A phenylalanine on an exposed strand edge marked the binding site on HesB, an Fe-S cluster assembly protein from Microbispora. Its backbone was available for hydrogen bonding, and its ring lay beside a patch of leucines and other phenylalanines.

Target sequence: MLTLTDRAVQAIRDLMVGEYLPKRAGLRISALPGEAAGLEFSLVSAPSPGDEVLDRSDVRVFLEPEAAGLLRDRTLDVHTGPGGRPTFQFTPES

Starting minibinder: MEEKFKFKEEKKRVSIYIKEKGGHYYAYIYDDGDNIPIVVKAKTEKQLALLLKLALAILRFLQ

In silico complex, binder last:
């Protein structure tokens, strides 16, 4: 299962604030149709059937099963980058 | 109106092509030496920028 740190949750929330999204909206990561190992990232109004749902406070991430396998046992974190901008980072589970 | 640009990082080169189609923005992100894209789909430029940052982080991880 993909793990989100508190900093990652906050960064996703902050970056989505001010968007007019439905209450069940979230970030979806899915496999590209007909593409081996290709991924698609999109904001969707609701999860699709069979999606893995990561629900942390008011932040939702939806993972198609194939994408969930690629991100299994990883941690998404965030650090303050150049200019004070968030920098997403994946780290190995340890 | 479509715009295309290339994005380069000091440690790794990626190519990013942005296309507007059907009321959505699409960004196609290719790793140098790899022909399998990561695709970002968004309705607004602000959402596109957010999703691009995340997709680039995943691309680096999957290397």
């Amino acid at each position: 299962m993909l793990t989100l740190t508190d900093r990652a949750v906050q960064a996703i929330r902050d970056l989505m604030v001010g968007e007019y999204l439905p209450k069940r909206a979230g970030l979806r990561i899915s496999a590209l149709p007909g593409e081996a190992a290709g991924l698609e990232f999109s904001l969707v109004s609701a999860p699709s059937p069979g999606d893995e749902v990561l629900d942390r406070s008011d932040v939702r991430v939806f993972l198609e099963p194939e994408a969930a396998g690629l991100l299994r046992d990883r941690t998404l974190d965030v650090h303050t980058g150049p200019g004070g901008r968030p920098t997403f980072q994946f780290t190995p589970e340890s | 109106m479509e715009e295309k640009f290339k994005f380069k990082e000091e440690k790794k080169r990626v190519s990013i092509y942005i296309k507007e189609k059907g009321g959505h923005y699409y960004a196609y992100i290719y790793d140098d030496g790899d022909n399998i894209p990561i695709v970002v789909k968004a309705k607004t430029e602000k959402q596109l920028a957010l999703l691009l940052k995340l997709a680039l982080a995943i691309l680096r991880f999957l290397q």

All structures and binding effects described here came from computation, not experiment. In the starting design, the first reference, Val39 and Lys41 of the binder's third strand paired with the backbone of that phenylalanine, Phe41, while the binder's helix covered the hydrophobic patch.

In round 1, the helix mutations Q47E/L51I were predicted to diminish binding. Gln47 had rested against target Glu19 and Leu43, and Leu51 against target Ser42, but the variant could not be placed reliably. Repulsion from Glu19 was a plausible cause, though inseparable from the effect of the isoleucine.

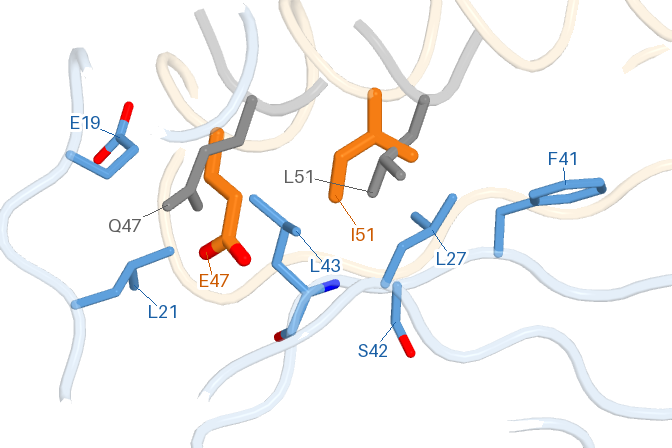
Q47E/L51I near target Glu19, Ser42 and Leu43, with old side chains in gray, new ones in orange and target residues in blue. Each close-up shows one of several predicted models, with close polar atoms joined by dashes; the text counts only contacts that most of the models share.

Round 2, I38A/Q47M, left predicted binding essentially unchanged and was not retained. On the strand, alanine still touched target Phe41; on the helix, methionine kept glutamine's contacts with target Glu19 and Leu43. Binder Pro37 gained a backbone hydrogen bond to target Leu39, without net benefit.

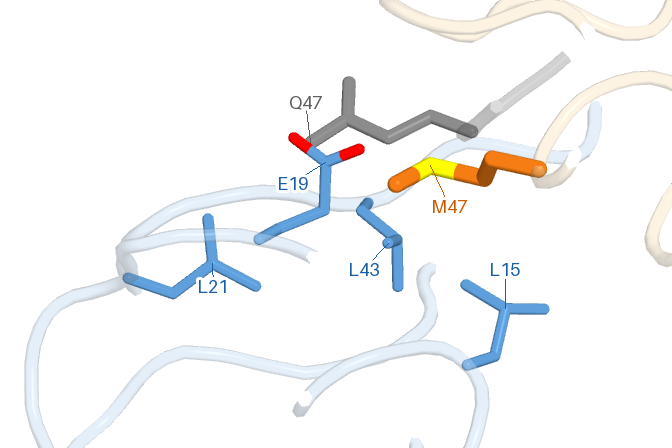
Q47M beside target Glu19 and Leu43.

E2P, in round 3, made no appreciable difference to computed binding, and the reference stood. Neither glutamate nor proline at this loop position made lasting contact with the target.

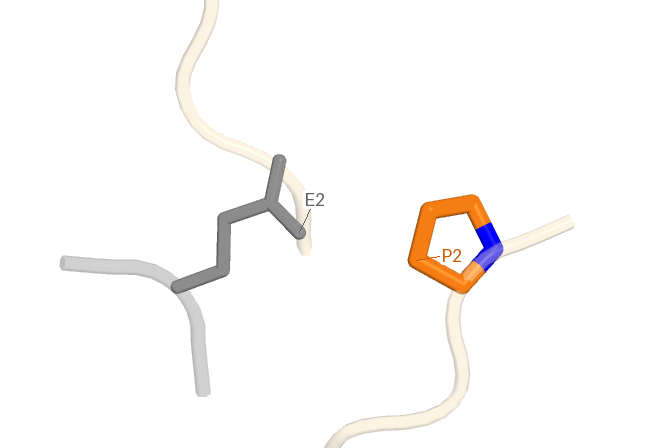
E2P, with the old binder overlaid on the new pose and no target residue near enough to draw.

With L54M/A55R in round 4, predicted affinity was lower. Leu54 had lain among target Leu27, Phe41, Leu76 and Phe88, and its helix neighbor Ala55 against Phe41. No dependable pose emerged for the variant. A long, charged arginine probably suited this nonpolar surface poorly, although the methionine may have contributed.

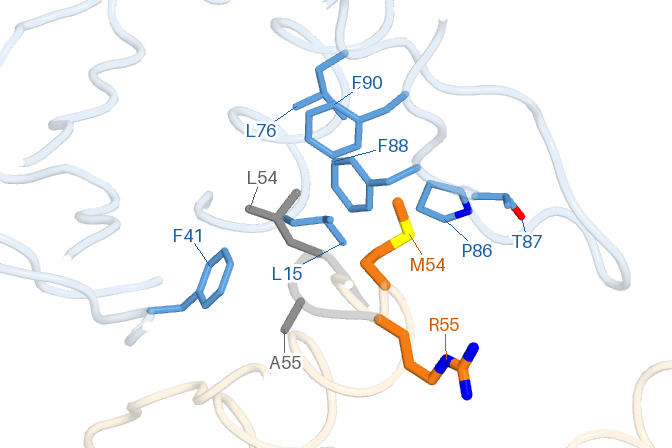
L54M/A55R overlaid on the earlier pose, near target Phe41, Leu76 and Phe88.

Round 5 tested P37G/K46R, which underperformed in silico. Pro37 on the strand had only grazed target Leu32, Gly38 and Leu39, as Lys46 on the helix had target Glu19. Such light contacts did not explain why the variant's placement became uncertain; glycine may have loosened the strand.

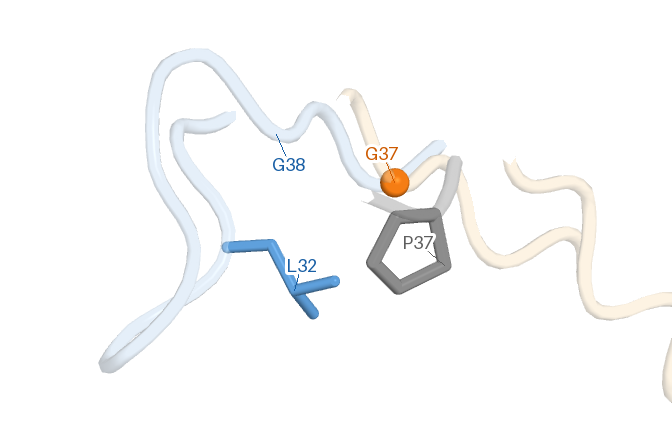
P37G near target Leu32 and Gly38.

In round 6, L54I/F61M was predicted to boost binding and became the reference. The binder shifted, bringing Ile54 against target Ala11 and Ile12 while preserving the Leu27 contact. Farther along the helix, Phe61 had touched target Arg74 and Phe90; methionine instead met target Leu2, Arg74, Thr75 and Leu76, with a backbone hydrogen bond to Arg74. Binder Lys4 also gained a salt bridge to target Glu93. The new shapes apparently let the helix settle differently, but neither mutation could be credited alone.

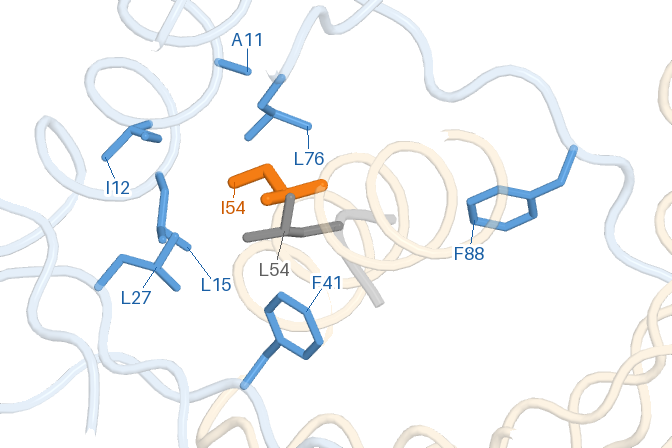
L54I among target Ala11, Ile12, Leu27 and Phe41.

K53N followed in round 7, and computed binding went up. Lysine at this helix position had leaned on target Val78, whereas asparagine lay against target Phe88 and hydrogen-bonded to its backbone and that of target Pro86. A short amide is well suited to satisfying exposed main-chain groups. The pose moved again: the Lys4 salt bridge disappeared, while binder Thr44 formed a hydrogen bond to target Glu19, and binder Lys46 to the backbone of target Val17. The mutation was kept.

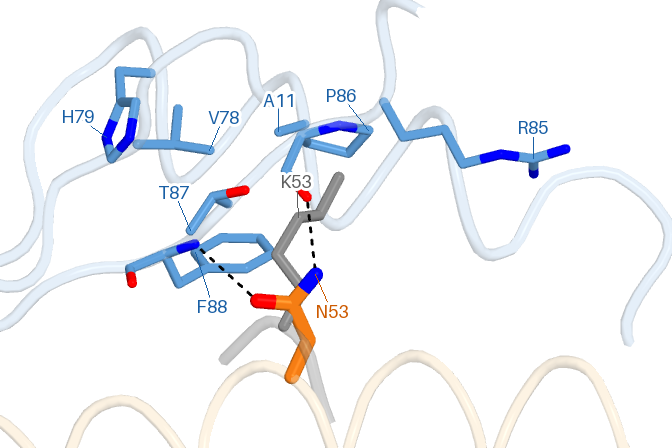
K53N near target Val78, Pro86 and Phe88.

Round 8 combined Q47E/L62Y, and predicted binding was reduced. Gln47 had touched target Met16 and Leu43 and hydrogen-bonded to target Glu19. Glutamate made a backbone hydrogen bond to Glu19 but lost Met16 and brought like charges together, a likely penalty. Tyr62 lost leucine's faint contact with target Leu70, and its share remained unknown.

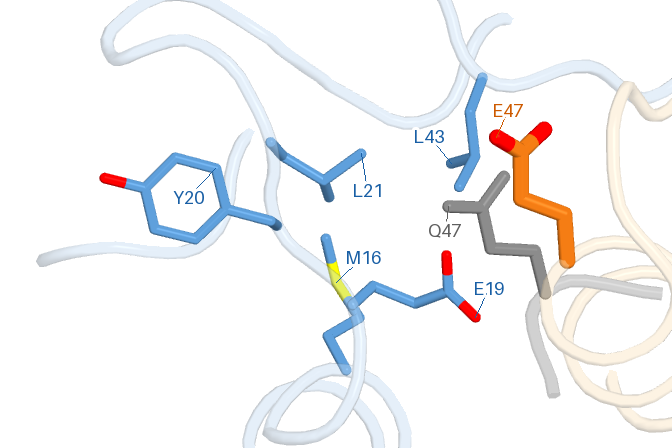
Q47E beside target Met16, Glu19 and Leu43.

For I36L/L50G in round 9, predicted affinity was far lower. Either loop residue at position 36 touched target Ala37. On the helix, however, Leu50 had covered target Ile12, Met16 and Phe88, whereas glycine scarcely reached the target. Lost hydrophobic burial and a more flexible helix were the likelier explanation.

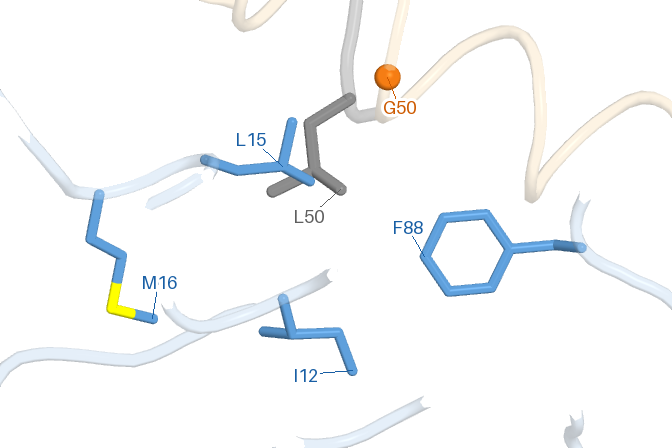
L50G facing target Ile12, Leu15, Met16 and Phe88.

Round 10 introduced L50V/I54F, and computed binding went down sharply. Valine touched target Leu15 and Phe88 but no longer Ile12 or Met16. Phenylalanine kept isoleucine's partners, target Leu27, Phe41, Phe88 and Phe90, and added Ile29 and Leu76, yet the hydrogen bonds from binder Thr44 and Lys46 were lost. Redistributing bulk along the helix may have unseated its beginning.

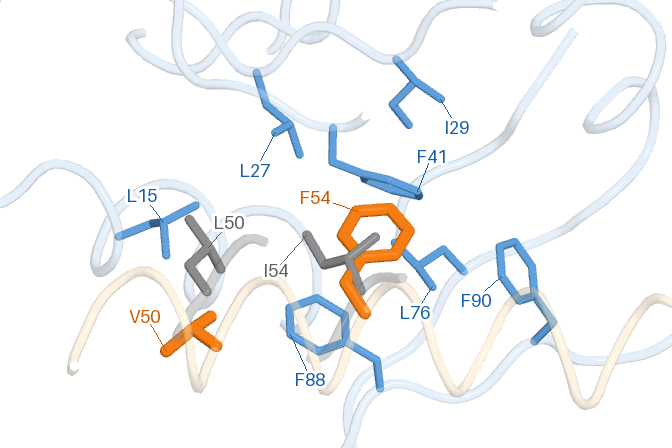
L50V/I54F among target Leu15, Leu27, Ile29, Leu76 and Phe88.

L51V alone, in round 11, was predicted to diminish binding greatly. Leucine had spanned target Leu27, Ser42 and Leu43; the shorter valine touched Leu27 and Phe41. Binder Lys46 lost its hold on target Val17 and Glu19, suggesting that the effect spread along the helix.

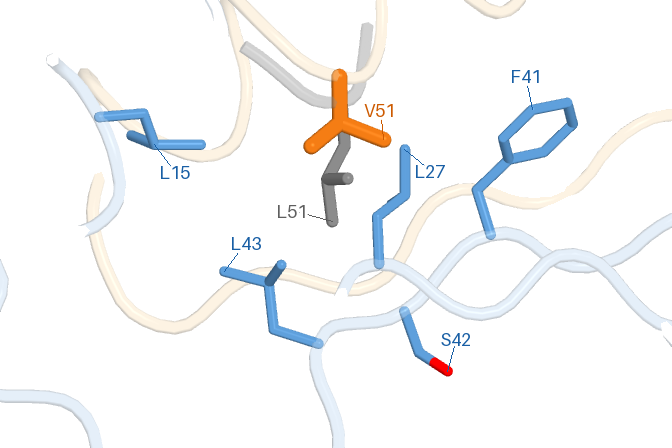
L51V near target Leu27, Phe41, Ser42 and Leu43.

In round 12, V40S/N53S underperformed in silico by a wide margin. Strand position 40 only brushed target Phe41 either way. Ser53 kept the hydrogen bond to the backbone of target Phe88 but not to Pro86, presumably for lack of reach. Removing a strand-favoring valine may also have mattered.

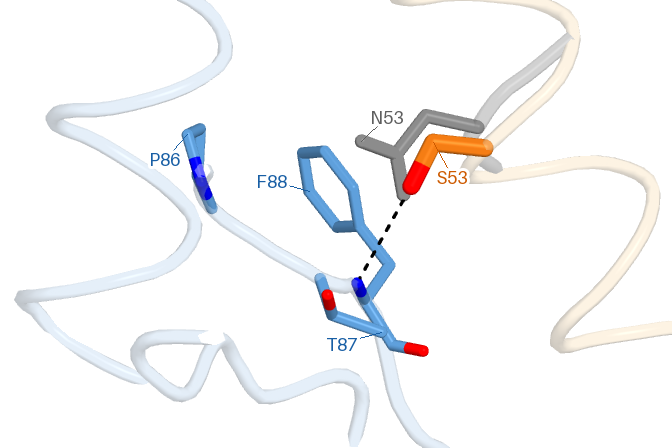
N53S beside target Pro86, Thr87 and Phe88.

Round 13 tested I58F, and predicted binding was improved. Isoleucine on the helix had contacted target Phe41, Leu71 and Phe90; phenylalanine retained these and extended to target Leu39 and Leu70. The ring appeared to fill spare hydrophobic space, and it was carried forward.

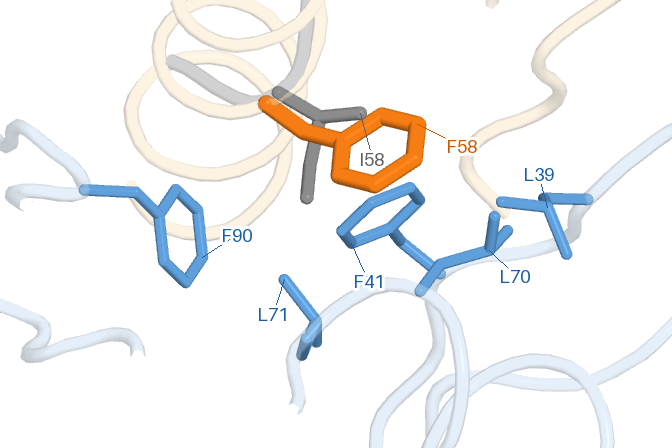
I58F among target Leu39, Phe41, Leu70, Leu71 and Phe90.

With P37L/L51V in round 14, predicted affinity was higher, and both mutations entered the reference. Leu37 gave up proline's contacts with target Leu32, Glu35 and Gly38 but kept the backbone bond to Leu39. Val51 exchanged target Ser42 for Phe41, retaining Leu27 and, this time, Leu43, whose backbone now paired with binder Lys41. Since L51V alone had fared poorly, its effect seemed to depend on binder Leu37, Phe58 or both.

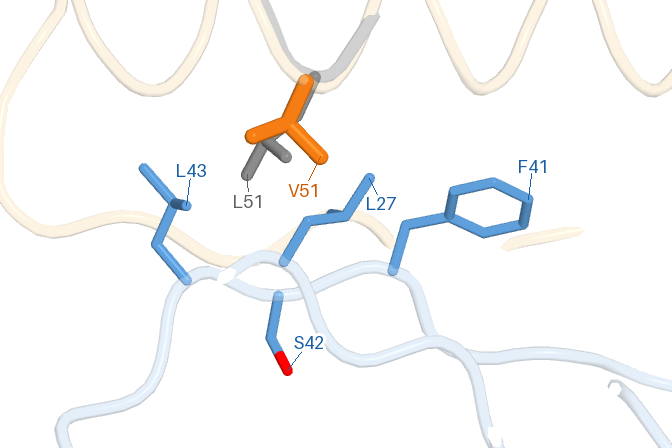
L51V against target Leu27, Phe41, Ser42 and Leu43.

Round 15 brought A55W, and predicted binding was greatly reduced. Like alanine, tryptophan touched target Phe41, but binder Leu37 and Val39 lost their backbone bonds to target Leu39. The bulky indole, projecting from the helix, probably pried the paired strands apart.

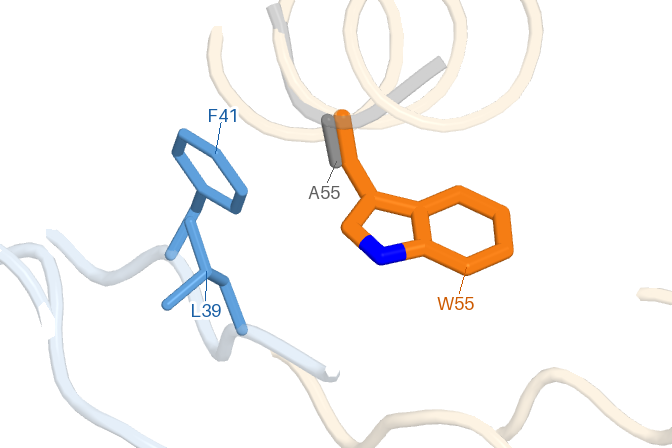
A55W beside target Leu39 and Phe41.

After A42V/K46R in round 16, computed binding held about level, so the reference remained. Valine on the strand reached target Leu43, where alanine had made no steady contact. Arginine kept lysine's interactions and added a hydrogen bond to the backbone of target Leu15, while binder Gln47 ceased packing against target Glu19.

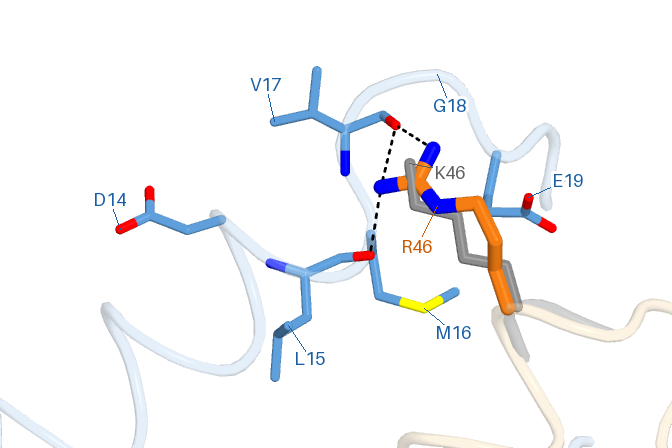
K46R near target Leu15, Val17 and Glu19.

The best design overall was that of round 14, carrying P37L/L51V/K53N/I54's parent change L54I, together with I58F/F61M. Its predicted binding was far better than that of the starting design.

Final sequence: MEEKFKFKEEKKRVSIYIKEKGGHYYAYIYDDGDNILIVVKAKTEKQLALVLNIALAFLRMLQ

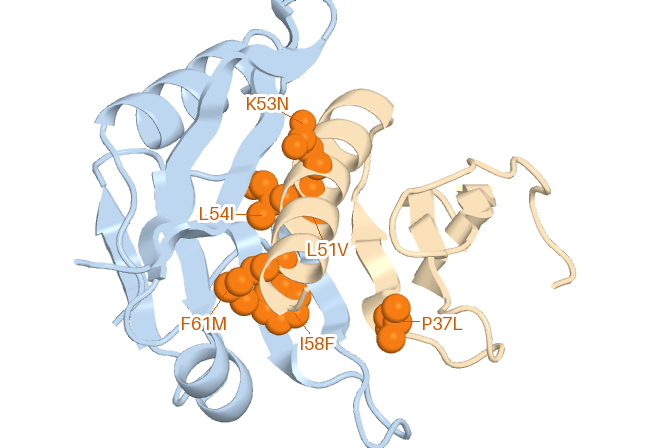
The final complex, with the target in pale blue, the binder in pale orange and the mutated side chains as orange spheres.

The predictions favored a binder that paired strand positions 37, 39 and 41 with the backbone of target Leu39, Phe41 and Leu43, and laid a closely fitted hydrophobic helix alongside. That helix carried leucine at 50, isoleucine at 54, a small residue at 55, an aromatic ring at 58 and methionine at 61, with valine at 51 acceptable only in the right context. Polar groups secured the margins: binder Asn53 at the backbone of target Pro86 and Phe88, and binder Thr44, Lys46 and Gln47 around target Val17 and Glu19. The predictions disfavored bulk at binder position 55 and, on the evidence of paired mutations only, a negative charge at 47, shorter side chains at 50 or 53, and a ring at 54.